Side-chain swaps in a nanobody designed against ribosomal protein L7Ae/L30e/S12e/Gadd45

Target, ribosomal protein L7Ae/L30e/S12e/Gadd45 from Clostridia: MNDRALGLLGIARRASALSLGHDAALSSVKEGRASVCILASDSSERLKDEFISLCEKTGGKTPAITLGCTMNDLGRCLGAKMTAVLTVNDGGFARKITELIREESNI

Starting nanobody, numbered sequentially along the chain: EVQLVESGGGVVQPGGSLRLSCAASGFTISDANMYWYRQAAGIERELIASIYDDGSTDYVDSVKGRFTISRDNSENTMYLQMNSLRAEDTGLYYCAKARGNLIIISSKDKKYAYWGQGTLVTVSS

Predicted complex (target, then binder):
């Protein structure tokens, strides 16, 4: 995962546009506040299955993305404890973060 | 039931062209994130092109400018137009459909997609 995507996640957190952790992310997706759901690379299989299924039920309104970084690395970058799942709750942030993550996958 | 059937593979000379097809059933391709992967002998399957539900596309640098991903929603079929083929393009080509609206970025996420059986492309003089 590139530093530009992590940097923008940090900005989104300071703007109160993230939900961090299982319960906050679950609530955000269920209540229609989440624009994208992001899973750490080493999230458990059960957690990944839970959130991917949850996002499927939104009919495309909340896509899910897996990262190339670990729960520990993601937590450190955001100034938080280990973070297995988060949501981005602002459409503008979600689109730009998704673009940066896609750029990482292309090279 | 989701099914993907690739076709259009074959033997072609370097510099040649092929068009691969991925016929989809059990879902509407315009609602899905769809992908082409290839697998050369002894190498893990690699993502080469993506087409998203909003119509946007991504390509890896090694195929950019030579390959074009597209879809025909009336035929529920995705395509890969491959031009200027090189020996290193030889491999088994798979189409994939992400579960739900998942954006697939890594080969580690293979379990979260539906896959076709693959179609073989051989670039040889």
């Amino acid at each position: 995962m590139n530093d530009r995507a992590l940097g923008l996640l940090g900005i989104a957190r300071r703007a109160s546009a993230l939900s961090l952790g299982h319960d906050a992310a679950l609530s955000s997706v269920k209540e229609g506040r989440a624009s994208v759901c992001i899973l750490a690379s080493d999230s458990s299989e059960r957690l990944k299955d839970e959130f991917i299924s949850l996002c499927e039920k939104t009919g495309g309104k909340t896509p899910a993305i897996t990262l190339g970084c670990t729960m520990n690395d993601l937590g450190r970058c955001l100034g938080a404890k280990m973070t297995a799942v988060l949501t981005v709750n602002d459409g503008g942030f979600a689109r730009k973060i998704t673009e940066l993550i896609r750029e990482e996958s292309n090279i | 039931e989701v099914q993907l059937v690739e076709s259009g593979g074959g033997v072609v000379q370097p510099g040649g062209s092929l068009r691969l097809s991925c016929a989809a059933s059990g879902f509407t391709i315009s609602d899905a994130n769809m992908y082409w992967y290839r697998q050369a002998a002894g190498i893990e399957r690699e993502l080469i092109a993506s087409i998203y539900d909003d119509g946007s596309t991504d390509y890896v640098d090694s195929v950019k400018g030579r390959f074009t991903i597209s879809r025909d929603n009336s035929e529920n079929t995705m395509y890969l137009q491959m031009n200027s083929l090189r020996a290193e393009d030889t491999g088994l080509y798979y189409c994939a459909k992400a579960r739900g609206n998942l954006i697939i970025i890594s080969s580690k996420d293979k379990k979260y997609a539906y896959w076709g059986q693959g179609t073989l492309v051989t670039v040889s003089s």

All structures and binding outcomes here are computed predictions, and none comes from measurement.

1. The first mutant swaps I to L at position 105 in CDR3, where the isoleucine rests against target I101. It is predicted to be a better binder than the starting nanobody and becomes the working design. The leucine lies against target I65 and S105 instead, so its different branching may suit this patch better.

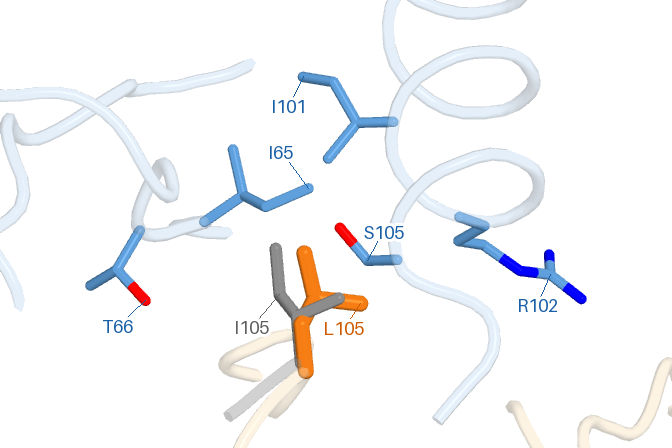
I to L at position 105, with the old side chain gray, the new one orange, and target residues including I65, I101 and S105 blue. Throughout, dashed lines are the polar contacts of just the one model drawn; a bond that most other predictions lack is treated as absent in the text.

2. This mutant swaps D to G at position 109 in CDR3, removing an aspartate that hydrogen-bonds to target T66. The swap weakens predicted binding and is dropped. The mutant cannot be placed reliably on the target, so the cause is uncertain, although glycine may loosen the loop.

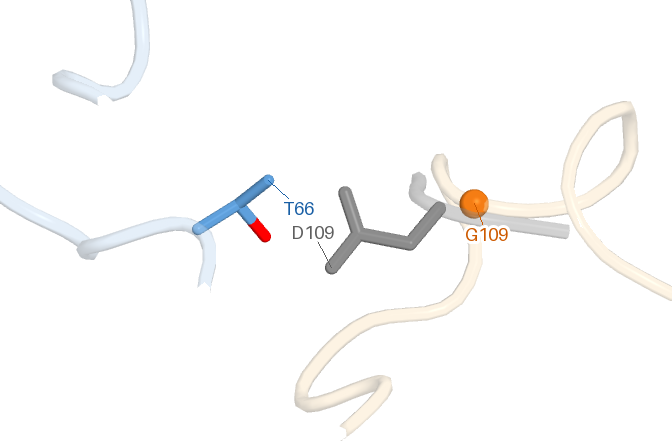
D to G at position 109, beside target T66.

3. The swap is L to Y at position 102 in CDR3, where the leucine touches target I52 and A64. It leaves the nanobody a much stronger predicted binder and is carried forward. The tyrosine keeps both contacts, reaches target I65 and hydrogen-bonds to target T66, whose bond to binder D109 disappears. The ring probably covers this nonpolar surface more fully while bringing its hydroxyl to a polar partner.

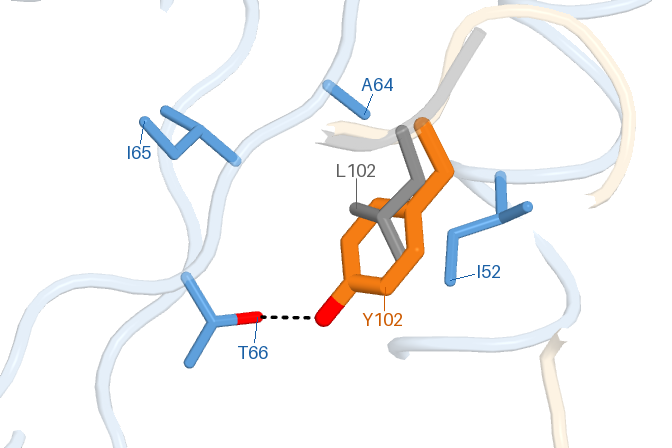
L to Y at position 102, with target I52, A64, I65 and T66.

4. This mutant combines S to L at position 56 in CDR2 with Y to G at position 102 and Y to F at position 112 in CDR3. Binder S56 hydrogen-bonds to target R102, and Y102 spans target I52 and A64 to T66. Binder Y112 bonds to the target E45 backbone and lies along K48, D49 and I52. With the working design as the baseline, the swaps sharply lower predicted affinity and are discarded. The nanobody shifts: L56 has no stable partner, G102 makes only a backbone bond to target A64, and F112 packs without hydrogen bonding. Losing the ring at 102 is a plausible cause, but no swap is isolated.

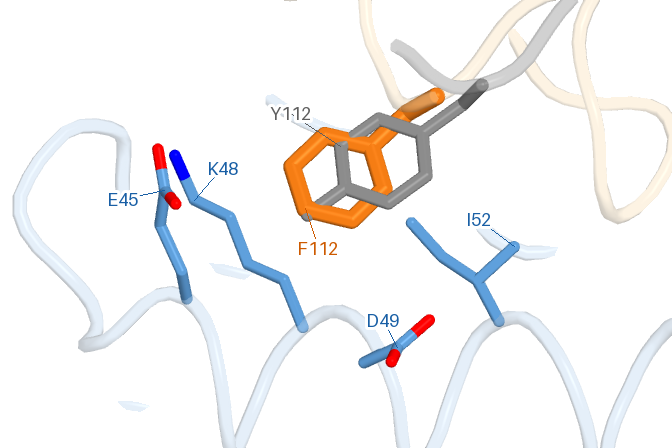
Y to F at position 112, with target E45, K48, D49 and I52.

5. The swaps, all in CDR3, are Y to R at position 102, L to K at position 105 and K to N at position 111. The tyrosine covers the patch around target I52, the leucine touches target I65, I101, R102 and S105, and the lysine pairs with target E45. Predicted affinity is far lower, and the working design stands. No dependable pose emerges to explain this, though two positive charges would likely suit these largely nonpolar patches poorly.

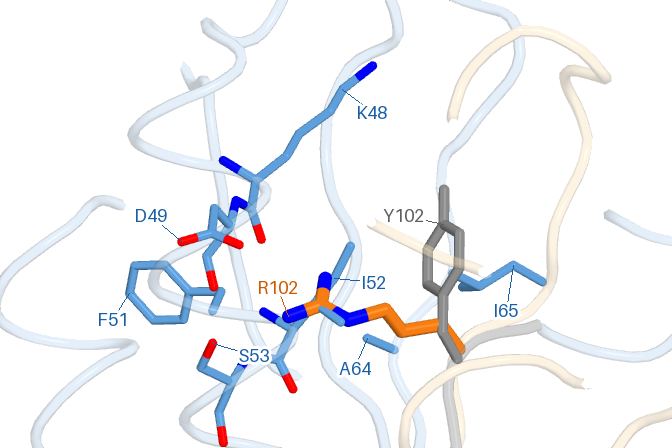
Y to R at position 102, laid onto the earlier design's pose, with target I52, A64 and I65.

6. This mutant swaps N to G at position 101 in CDR3. The asparagine touches G60 and P63 in a target loop and hydrogen-bonds to its T62 backbone. Modeling suggests that the binder loses affinity, so the asparagine stays. Backbone bonds form from G101 to target A64 and from binder G100 to target E56, but apparently do not make up for the lost hold on the loop.

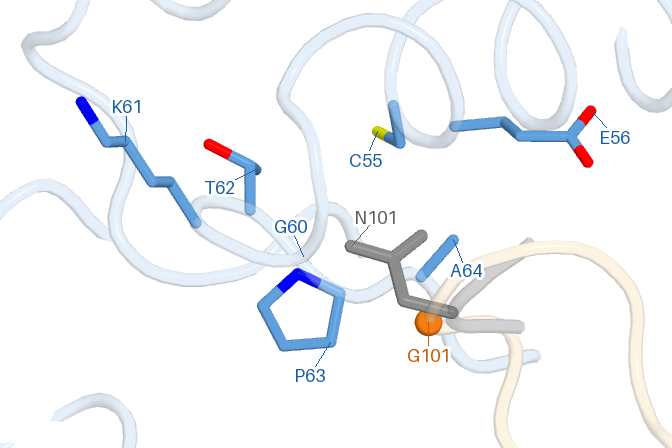
N to G at position 101, with target G60, T62, P63 and A64.

7. The swap is Y to F at position 102, where the tyrosine contacts target I52, A64 and I65 and bonds to T66. The mutant is predicted to be a worse binder than the working design and is set aside. Phenylalanine preserves the packing but lacks the hydrogen bond, which suggests that the hydroxyl itself contributes.

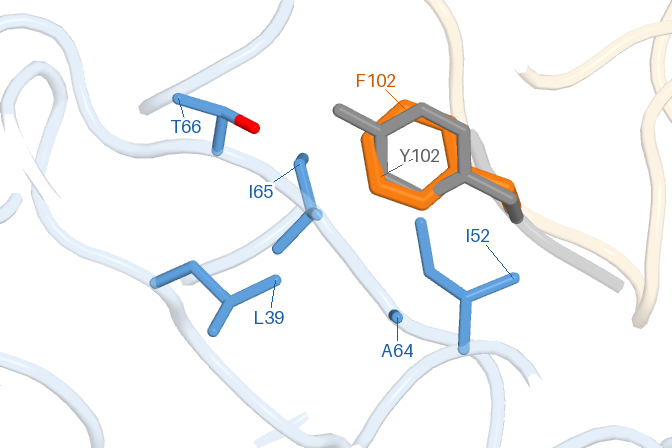
Y to F at position 102, with target I52, A64, I65 and T66.

8. Here N to W at position 101 replaces the amide bonded to the target T62 backbone. The swap greatly weakens predicted binding and is not kept. Tryptophan touches target G59, G60 and P63 and makes a backbone bond to A64, but the T62 bond is gone. Binder L105 also loses target I65, I101 and R102, while binder I104 takes over the first two, suggesting that the bulky ring displaces the neighboring stretch of CDR3.

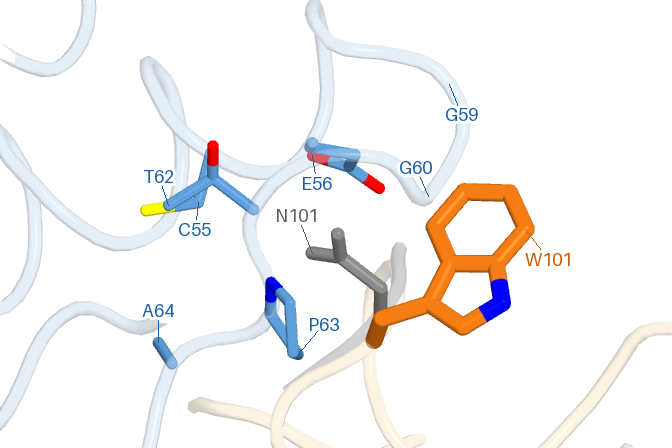
N to W at position 101, with target G59, G60, T62 and P63.

9. This mutant combines R to H at position 99, N to V at position 101 and Y to M at position 102. The CDR3 arginine forms salt bridges with target D49 and E56, bonds to S53 and touches I52, while the other two residues bond to target T62 and T66. The swaps leave a much weaker predicted binder and are dropped. There is no reliable pose, and the likely loss of polar contacts cannot be apportioned among the swaps.

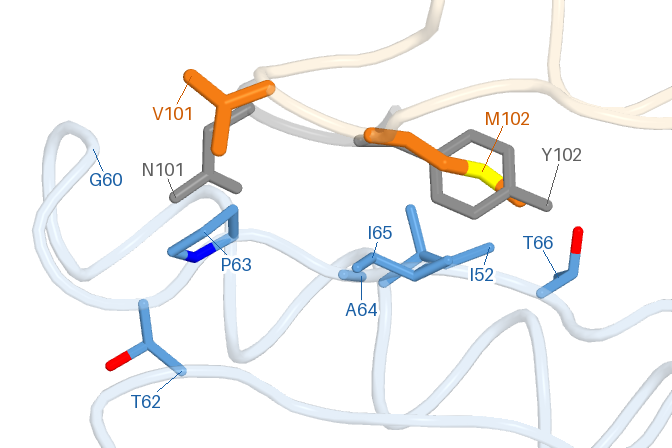
N to V at position 101 and Y to M at position 102, with target I52, T62, P63 and T66.

10. The swap is D to E at position 58 in CDR2, where the aspartate forms a salt bridge with target R102. Against the working design, it lowers computed affinity steeply and is rejected. Glutamate only grazes target R102 and E103, and binder I103 and L105 lose some of their packing. Since the charge is unchanged, the extra length is probably hard to accommodate.

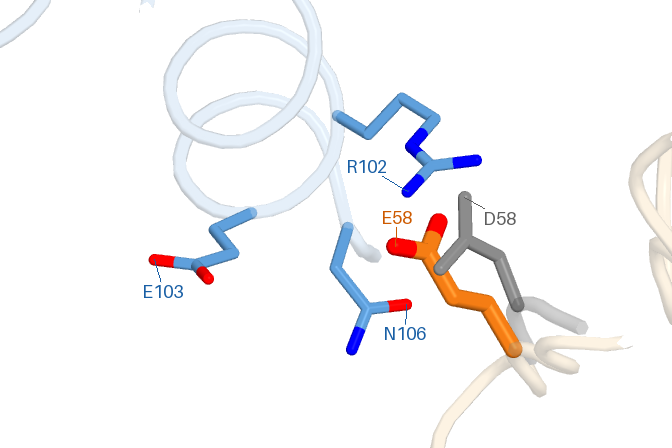
D to E at position 58, with target R102, E103 and N106.

11. This mutant swaps Y to M at position 112, where the tyrosine bonds to the target E45 backbone and lies along K48, D49 and I52. Predicted affinity is lower than that of the working design, which is retained. Methionine still reaches target K48 and I52 but neither acidic residue, so nonpolar contact alone seems to serve this helix less well.

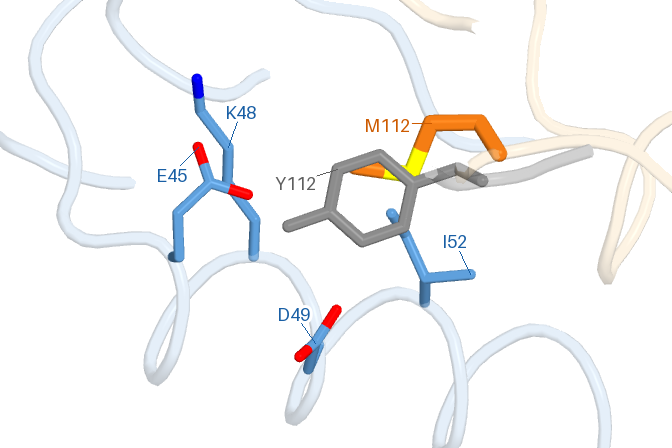
Y to M at position 112, with target E45, K48, D49 and I52.

12. The swaps are Y to N at position 102, S to R at position 106 and K to R at position 111. The tyrosine spans target I52 and A64 to T66, the CDR3 serine has no lasting contact, and the lysine pairs with target E45. Modeling suggests a large loss of affinity, and none is kept. In a shifted pose, N102 contacts only target A64, R106 brushes target S105, and R111 pairs with target E45 and D49. The added salt bridge may be too little to offset the missing ring, though the effects are not separated.

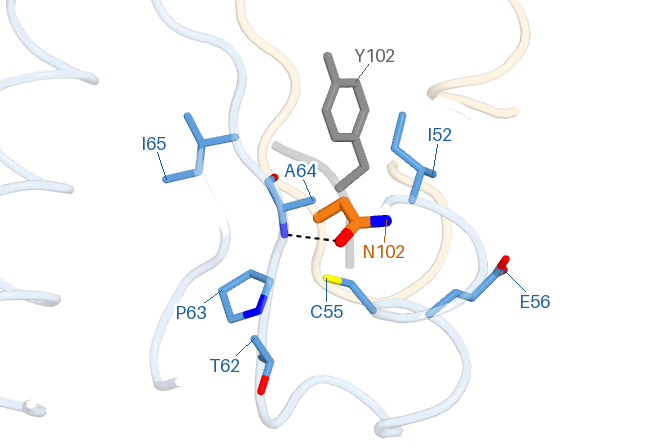
Y to N at position 102, with target I52, A64 and I65.

13. Here D to W at position 58 replaces the aspartate paired with target R102. The mutant is predicted to be a far worse binder than the working design and is discarded. Tryptophan rests on target I107 and the salt bridge is lost. As with glutamate, a larger side chain appears to fit poorly.

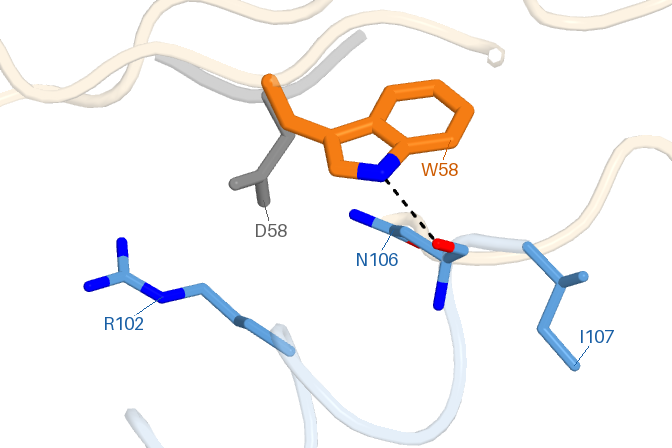
D to W at position 58, with target R102, N106 and I107.

14. The swap is N to F at position 33 in CDR1, where the asparagine has no consistent target partner. It weakens predicted binding and is dropped. The new ring meets target P63 while binder I103 loses that contact, and binder R99 and L105 lose packing too. The ring may compete with CDR3 for the same surface.

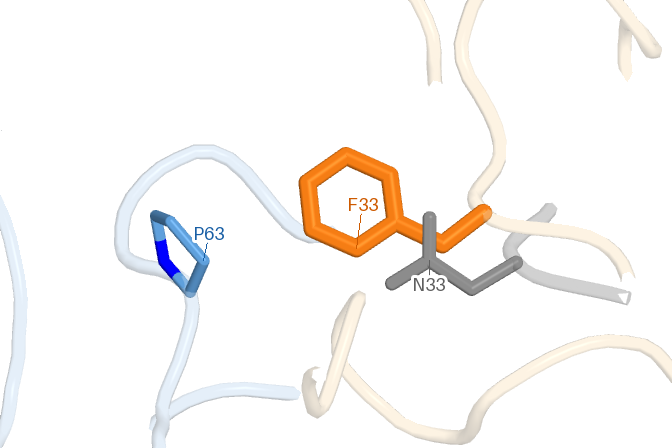
N to F at position 33, beside target P63.

15. This mutant swaps Y to R at position 112, replacing the ring that lies along the target helix from E45 to I52. It leaves the nanobody about as good a predicted binder, and the working design keeps tyrosine. Arginine retains the bond to the target E45 backbone, contacts K48 and I52, and adds salt bridges to E45 and D49. Repulsion from nearby target K48 may cancel that gain.

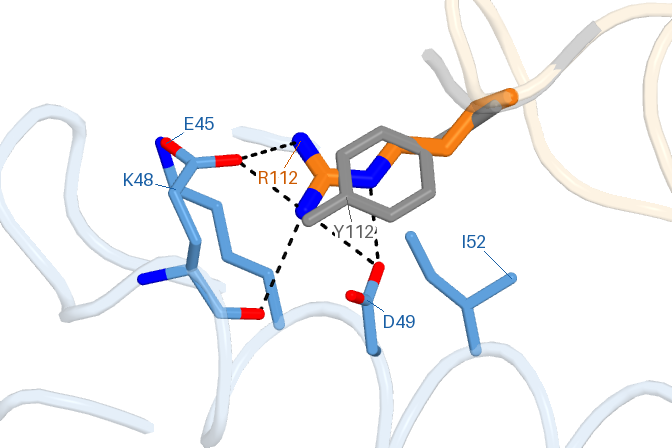
Y to R at position 112, with target E45, K48, D49 and I52.

16. The swaps, all in CDR2, are D to N at position 53, S to Y at position 56 and D to G at position 58. Binder D53 has no stable contact, while S56 hydrogen-bonds to target R102 and D58 forms a salt bridge with it. Relative to the working design, the swaps raise predicted affinity, and all are carried forward. N53 remains unengaged, Y56 rests against target R102, and G58 skims target N106 and I107. Binder S50 and Y52 now pack against target I107, with Y52 also bonding to its backbone, although CDR3 sheds some packing. Glycine may make room for the target's tail while tyrosine covers the arginine, but neither can be credited alone.

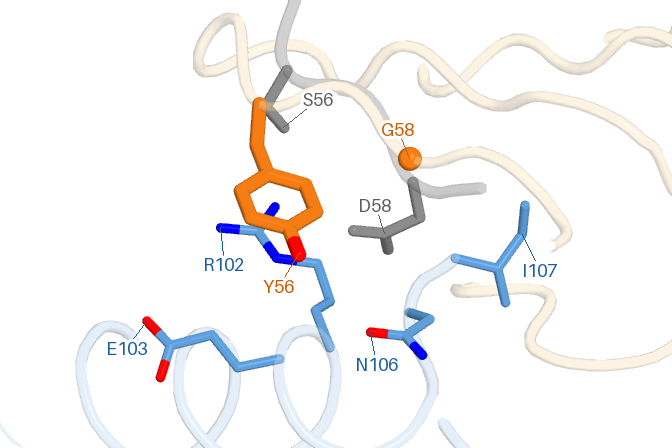
S to Y at position 56 and D to G at position 58, with target R102, E103, N106 and I107.

17. This mutant swaps Y to E at position 56, where the ring lies against target R102. Predicted affinity is lower than that of the working design, so tyrosine stays. Despite its complementary charge, glutamate hardly reaches the arginine, and hydrogen bonds from binder Y59 to target N106 and from binder Y114 to target E56 disappear. A broad ring seems more useful here than a negative charge.

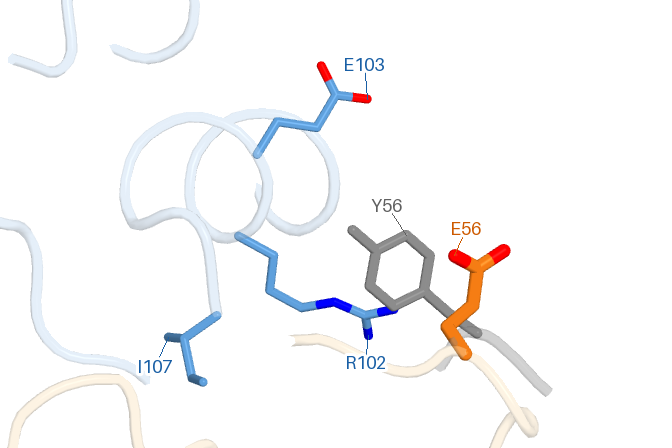
Y to E at position 56, with target R102, E103 and I107.

The best design overall carries N53, Y56, G58, Y102 and L105, has a confidently modeled interface, and is predicted to bind far better than the starting nanobody: EVQLVESGGGVVQPGGSLRLSCAASGFTISDANMYWYRQAAGIERELIASIYNDGYTGYVDSVKGRFTISRDNSENTMYLQMNSLRAEDTGLYYCAKARGNYIILSSKDKKYAYWGQGTLVTVSS

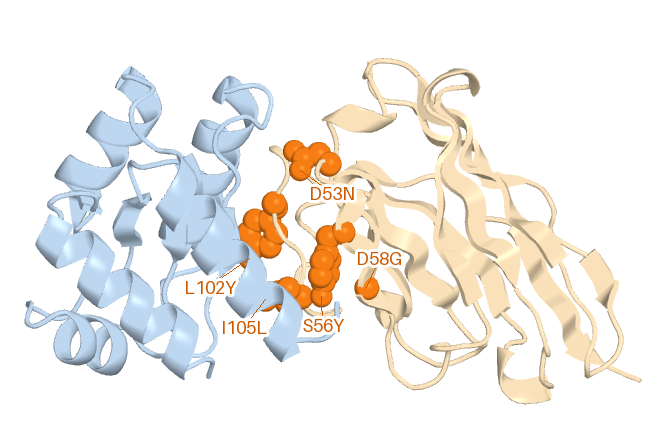
The final complex, with the target pale blue, the binder pale orange and the side chains that differ from the start as orange spheres.

The predictions favor an interface carried mainly by CDR3. Binder position 102 does best with tyrosine, whose ring covers target I52 and A64 and whose hydroxyl reaches T66. Beside it, binder I103 pairs with the target A64 backbone, and leucine at 105 packs against target I65. Position 101 favors a compact amide that can bond to the target loop's backbone. Position 112 favors a side chain that both packs and hydrogen-bonds, either tyrosine or arginine. Binder R99 and K111 supply positive charge to target E56, E45 and D49, though neither is tested alone. In CDR2, the predictions favor N53, Y56 and G58 as a set, with the loop engaging target R102 and I107.

They disfavor glutamate or tryptophan at binder position 58, glycine or tryptophan at 101, and any of the tested replacements for tyrosine at 102. Phenylalanine at 33, glutamate at 56, glycine at 109 and methionine at 112 also lower predicted affinity.